An arginine projects from a helix of this target, a DUF6950 domain-containing protein from Hyphomicrobiales, with acidic and hydrophobic neighbors around it and a phenylalanine on a nearby strand. The binder is a nanobody, numbered sequentially along its chain. Every structure here is computed, as is every verdict on whether binding rises, falls or holds.

Target: MRIKGWERELRLVVEKHIALPSAYGISDCYIIADDAVEAVTGKRMFTGARGYRTAAGAAKKLRKRGFLTVADAFAARFAEIPAMMAQRGDIGVIHQPNGDVTGGVFTGLGFFTRDGDRAVFLPCTDVARAFRVD

Starting nanobody: EVQLVESGGGLVQAGGSLRLFCAASGFDISDDIMAWLRQAPGKRREWVALIVSSGTTLYADSVKDRFTISRDNAKNTVSLQMNSLKPEDTAIYFCARWDFGEDGLWGQGTQVTVSS

Predicted structure:
Amino acid sequence: MRIKGWERELRLVVEKHIALPSAYGISDCYIIADDAVEAVTGKRMFTGARGYRTAAGAAKKLRKRGFLTVADAFAARFAEIPAMMAQRGDIGVIHQPNGDVTGGVFTGLGFFTRDGDRAVFLPCTDVARAFRVD
Amino acid sequence: EVQLVESGGGLVQAGGSLRLFCAASGFDISDDIMAWLRQAPGKRREWVALIVSSGTTLYADSVKDRFTISRDNAKNTVSLQMNSLKPEDTAIYFCARWDFGEDGLWGQGTQVTVSS
């Protein structure tokens, strides 16, 4: 269930991550999605899933819960929907050619995620899988 | 009512410059994320630049170091200075506010055409 004023809370998440560097555990594809989920629902996805500082630490947090990628974590928490049905505040993933999975959140400006050292808004048509946040 | 009106588009030669303006009414632009997006023929609308409430700016890679977004809080306007224009910058340019999803958050747009 979405909280009242979630649109404003999501704006604050986007502003926060625009100001932050790309860094595991600070601003990365999981943290952006998890902050967005908290903005929209008032709750983080999983207890104890933060607190890592490296790619290996992030992977360890996922493996500890039985997940291989952030997409597995999203699917365990939220119903998967057709990407074309996604709305502002829903989350999703992009599949990279090398097999990497990049998470983010749908916004009115595009799909908000990280690309290297910077935050970006990608076309929503680039999103491979989407998950209804409610 | 919230309204955004874009202006300043036109025809310009490659390498030239152009400044776009967005006049906002019905809300205070200093409290929001304001953005420019563009749509080239046959392509989907894409984000170009934004300015957040604190004044921090972010640019798409394709325009970085060539375009500058700014705002004038006293006039409630956002502008986009476009330098070193290329034919691939040809598009309709739209001003947008973060909390848009309604037709009124996207003005009619302003056409920018860059000839070689």

That arginine is the target's R11. The binder meets it with D32 from CDR1 and W98 from CDR3, while CDR2 covers the target's I18 and F121. Mutated positions always belong to the binder, and the starting design is the first incumbent.

Trial 1 combines A to Q at position 35 with V to T at position 52. A35 rests on the target's L109, and V52 on its E15 and I18. Basically, the pair pushes predicted binding far downward. The variant cannot be placed reliably. Both mutations put polar groups into nonpolar contacts, so either could be responsible.

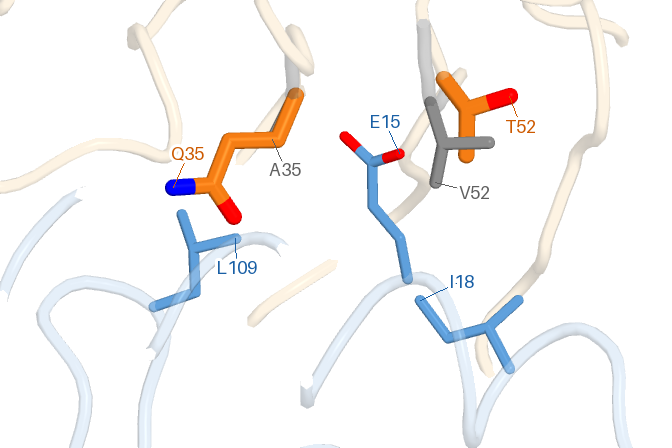
V to T at position 52 and A to Q at position 35, laid onto the earlier pose by target E15, I18 and L109, with old side chains gray, new ones orange and target residues blue. Dashes in these pictures mark polar contacts in a single prediction; only those that persist from model to model count as bonds in the text.

Trial 2 tries A to M at position 35 alone, again replacing the methyl against the target's L109. Evaluated for predicted binding, it is called unfavorable. No dependable complex emerges. Methionine suits a leucine chemically, so perhaps its length is awkward among the present neighbors.

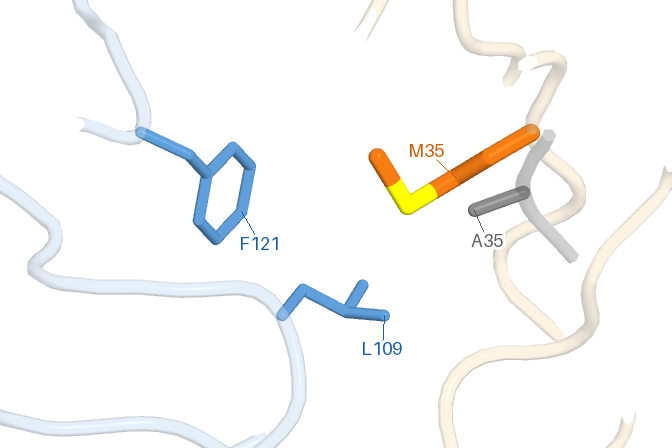
A to M at position 35, with target L109 and F121.

Trial 3 is L to D at position 58, where the CDR2 leucine spans the target's I18, A119 and F121. The consequence is weakened binding in the prediction. The pose becomes uncertain, probably because a carboxylate is a poor cover for that hydrophobic patch.

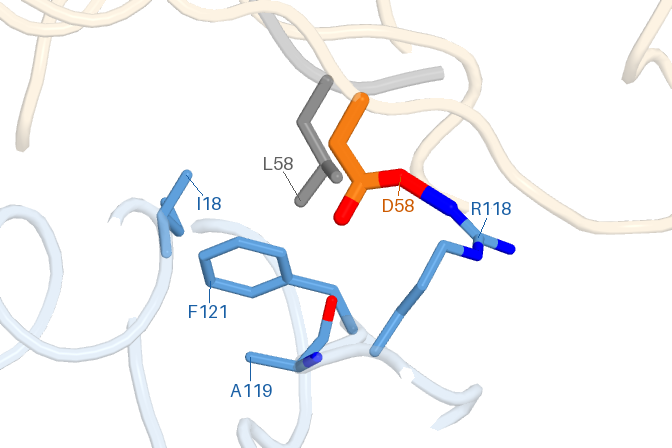
L to D at position 58, with target I18, R118, A119 and F121.

Trial 4 makes L to F at position 50, a CDR2 residue lying against the target's I18 and F121. Here the mutation sharply lowers predicted binding. The model finds no convincing arrangement, and I suspect the rigid ring needs more room than there is.

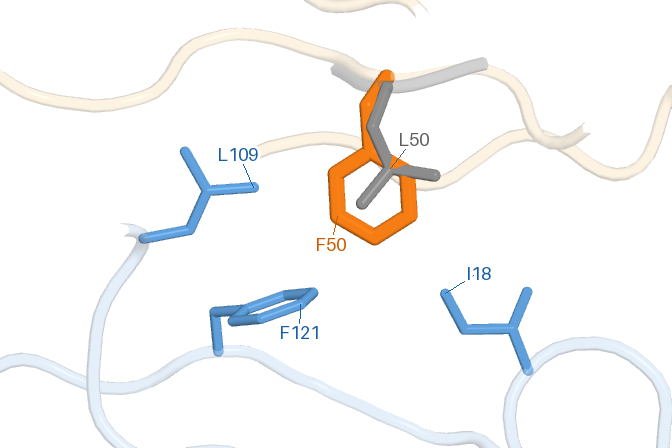
L to F at position 50, with target I18, L109 and F121.

Trial 5 pairs S to K at position 53 with D to R at position 99. S53 hydrogen-bonds to the target's E15, while D99 in CDR3 only grazes its E7 and R88. Basically, these send predicted binding steeply down. There is no trustworthy pose. Losing the serine's bond could hurt, as could bringing a positive charge near the target's R88.

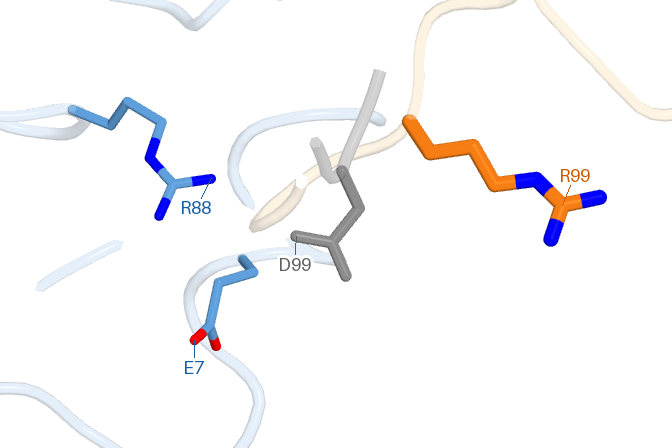
D to R at position 99, with target E7 and R88.

Trial 6 is F to L at position 100, in CDR3, where the ring just brushes the target's R88. The call on predicted binding is neutral, and the incumbent stays. The leucine nestles against the target's E7, L10 and R88, with a backbone hydrogen bond to R88, but the binder's W98 loses its bond to the E7 backbone. Gain and loss may simply cancel.

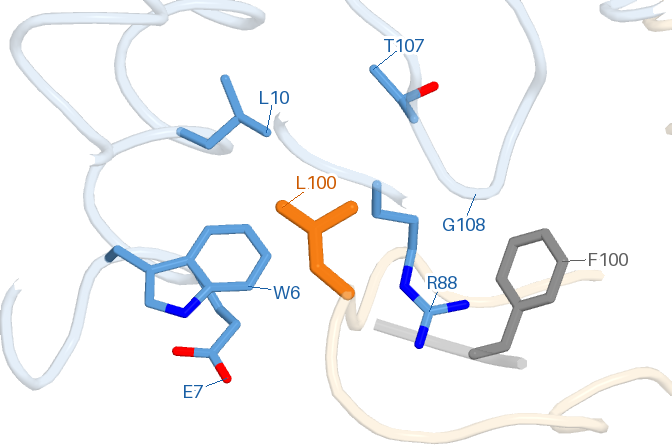
F to L at position 100, the old binder laid onto the new pose, with target E7, L10 and R88.

Trial 7 makes S to A at position 53, removing the hydroxyl from the binder's link to the target's E15. The predicted consequence is weaker binding. The docking is no longer secure, which suggests that this small hydrogen bond helps locate CDR2.

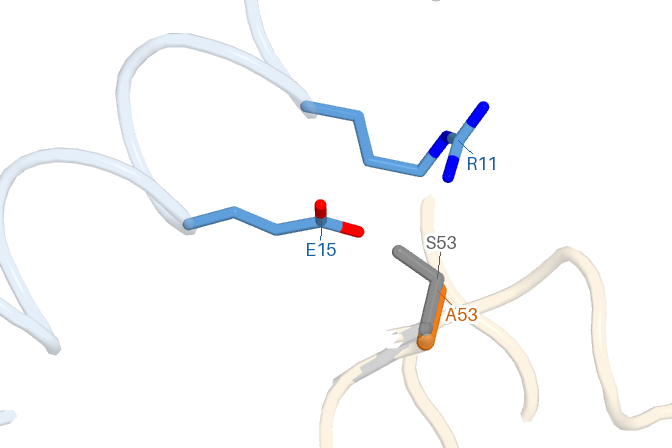
S to A at position 53, with target R11 and E15.

Trial 8 is T to I at position 56, where the CDR2 threonine hardly reaches the target's I18. Here the mutation raises predicted binding, and the variant becomes the incumbent. Isoleucine settles on the target's A19, likely extending the hydrophobic contact along the helix while keeping threonine's branched shape.

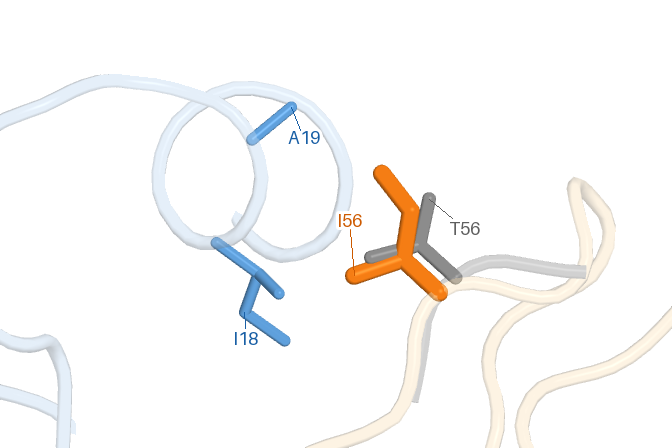
T to I at position 56, with target I18 and A19.

Trial 9 tries D to Y at position 31, a CDR1 residue that hydrogen-bonds to the target's R11 through its backbone. Basically, it pushes predicted binding downward. The placement is unreliable. Tyrosine could make the same backbone bond, so the contacts do not explain the loss.

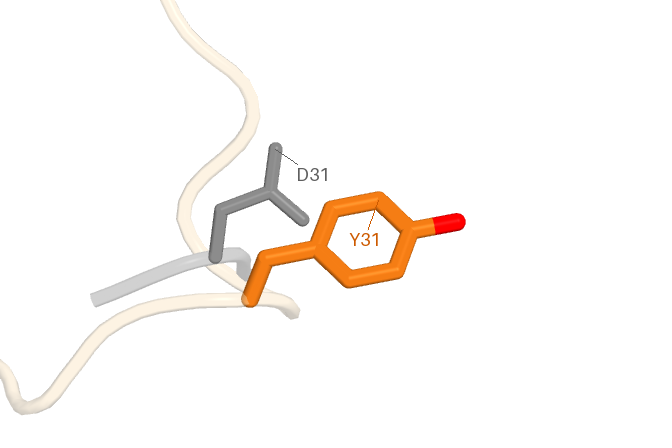
D to Y at position 31, with no target residue close enough to draw.

Trial 10 joins L to T at position 58 with A to D at position 96. L58 now lies on the target's I18 and A119, and A96 in CDR3 skims its L109. For predicted binding, the call is unfavorable. Threonine hydrogen-bonds to the target's A119 backbone but gives up the leucine's packing, and D96 stays marginal. The binder's K64 reaches the target's R118, while W98 loses its bond to target E7. Lost hydrophobic cover would fit trial 3, though the new aspartate may share the blame.

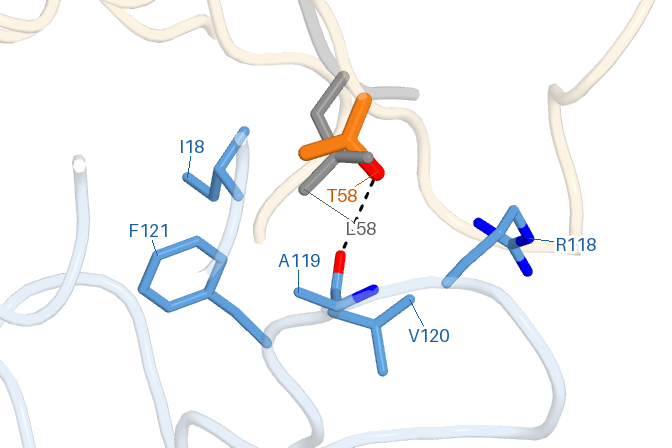
L to T at position 58, with target I18, R118, A119 and F121.

Trial 11 combines I to Y at position 33 with G to S at position 101. I33 in CDR1 sits among the target's R11, V14 and E15, whereas G101 only approaches its R88. The consequence is greatly weakened predicted binding. No credible complex forms in the model. Tyrosine may crowd the helix, or serine may restrict the CDR3 backbone.

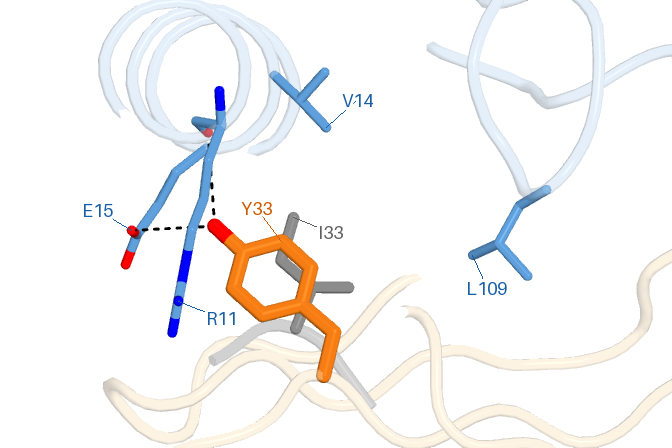
I to Y at position 33, with target R11, V14, E15 and L109.

Trial 12 is L to N at position 58, replacing the leucine on the target's I18 and A119 with no accompanying mutation. Here predicted binding falls. Asparagine hydrogen-bonds to the target's R118 and A119 backbone, and the binder's R44 gains a bond to target T125. Apparently these do not repay the lost nonpolar contact, in line with the other polar substitutions here.

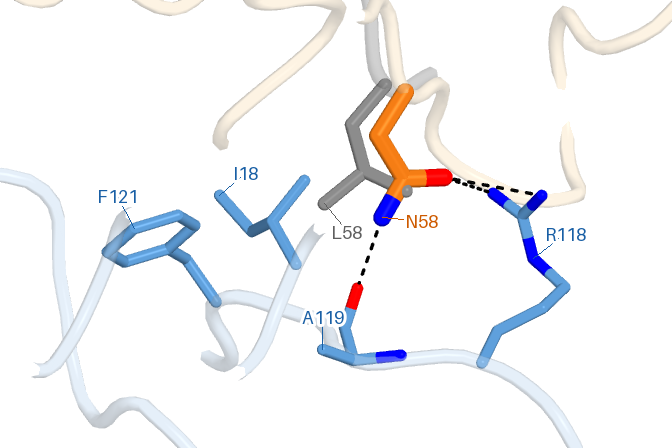
L to N at position 58, with target I18, R118, A119 and F121.

Trial 13 brings D to E at position 32 and Y to S at position 59. D32 forms a salt bridge with the target's R11, and Y59 is in faint contact with its R118. Basically, the pair moves predicted binding down. Glutamate keeps the bridge and S59 makes a backbone hydrogen bond to target R118, but the binder's I33 leaves target V14 and W98 loses its bond to target E7. The longer acid may shift the binder on the helix, although its effect is not isolated.

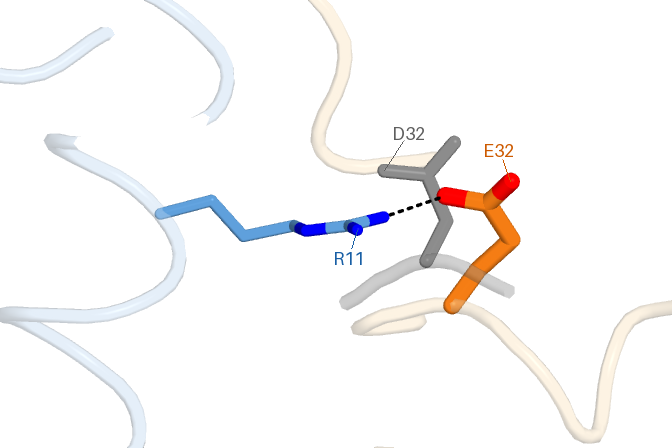
D to E at position 32, with target R11.

Trial 14 makes V to I at position 52 together with F to L at position 100. V52 contacts the target's E15 and I18, and F100 now leans on its E7. The predicted effect on binding is favorable, and both mutations enter the incumbent. I52 keeps the same partners, L100 lies against target G108, and the binder's S53 adds a backbone bond to target E15. Since the leucine alone was neutral earlier, fuller packing by I52 is a plausible cause, but it was never tested separately.

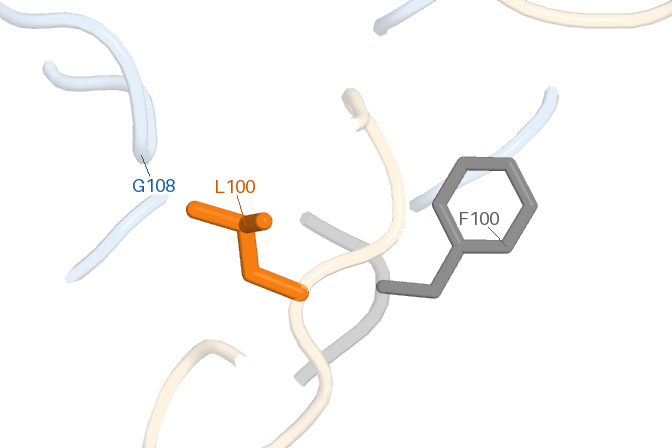
F to L at position 100, the old binder laid onto the new pose, with target G108.

Trial 15 is L to V at position 50, shortening the side chain that touches the target's I18 and F121. The consequence is strengthened predicted binding, so this becomes the incumbent. Valine keeps the target's F121 and lets go of its I18. Taken with the phenylalanine result, this suggests a tight spot where less bulk lets the surfaces seat better.

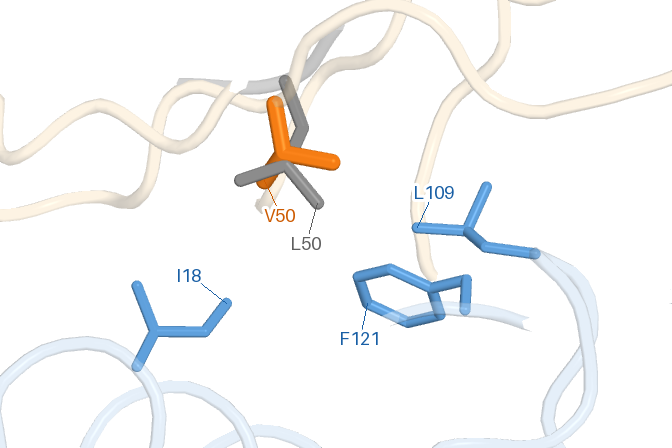
L to V at position 50, with target I18, L109 and F121.

Trial 16 pairs I to K at position 33 with D to W at position 99. I33 still contacts the target's R11, V14 and E15, and D99 now has a salt bridge to its R88. Here the mutations cut predicted binding drastically. The pose is undetermined. Lysine would put a positive charge beside target R11 and tryptophan cannot keep the bridge, so either might suffice.

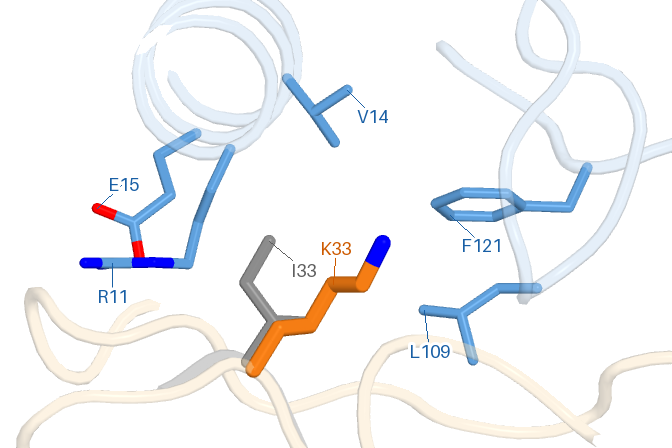
I to K at position 33, laid onto the earlier pose, with target R11, V14 and E15.

Trial 17 combines A to M at position 35 with E to G at position 102. A35 rests on the target's L109, while E102 in CDR3 has no lasting target contact. Basically, the pair pushes predicted binding upward, and both are kept. Methionine reaches the target's L109 and F121, glycine makes no steady contact, and the binder's L100 gains target E7 and R8. The same methionine hurt in trial 2, so context seems to matter: the smaller V50 may have made room, or glycine may let CDR3 settle differently.

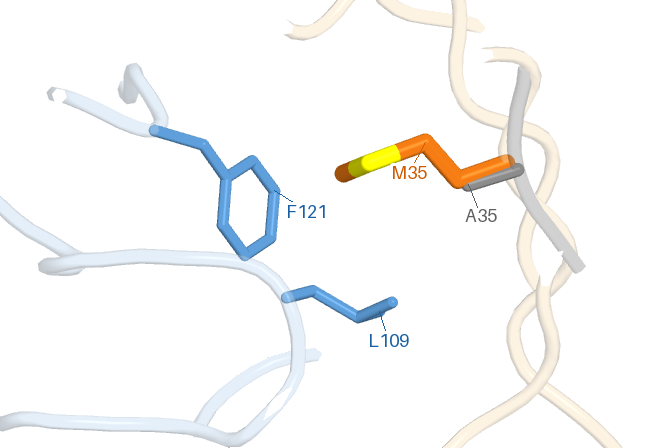
A to M at position 35, with target L109 and F121.

This last incumbent is the best overall, carrying M35, V50, I52, I56, L100 and G102. Its modelled interface is confident, and its predicted binding is far better than the starting design's.

Final nanobody: EVQLVESGGGLVQAGGSLRLFCAASGFDISDDIMMWLRQAPGKRREWVAVIISSGITLYADSVKDRFTISRDNAKNTVSLQMNSLKPEDTAIYFCARWDLGGDGLWGQGTQVTVSS

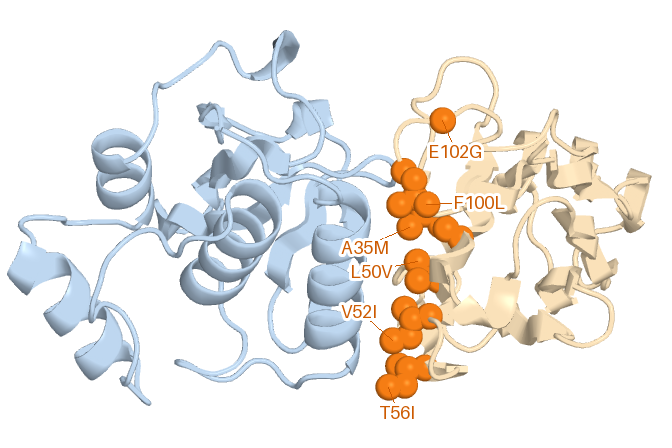
The final complex, target pale blue and binder pale orange, with side chains that differ from the start as orange spheres.

For this target, the predictions favor a closely fitted hydrophobic surface with a few polar anchors. Along the target helix from R11 to A19, that means aliphatic side chains at binder positions 33, 52 and 56, with leucine at 58 on the neighboring strand. Around target L109 and F121, they favor a small valine at 50, with methionine at 35 only in the later context. The binder's W47 and W98 supply broad contacts and bonds to the target backbone, though neither was varied.

The favored anchors are the binder's D32 against target R11, S53 against target E15 and D99 against target R88, with only the serine tested alone. The predictions argue against an aromatic ring at 31 or 50, polar residues at 58 and, less certainly because the mutations came in pairs, bulk or positive charge at 33 and 99.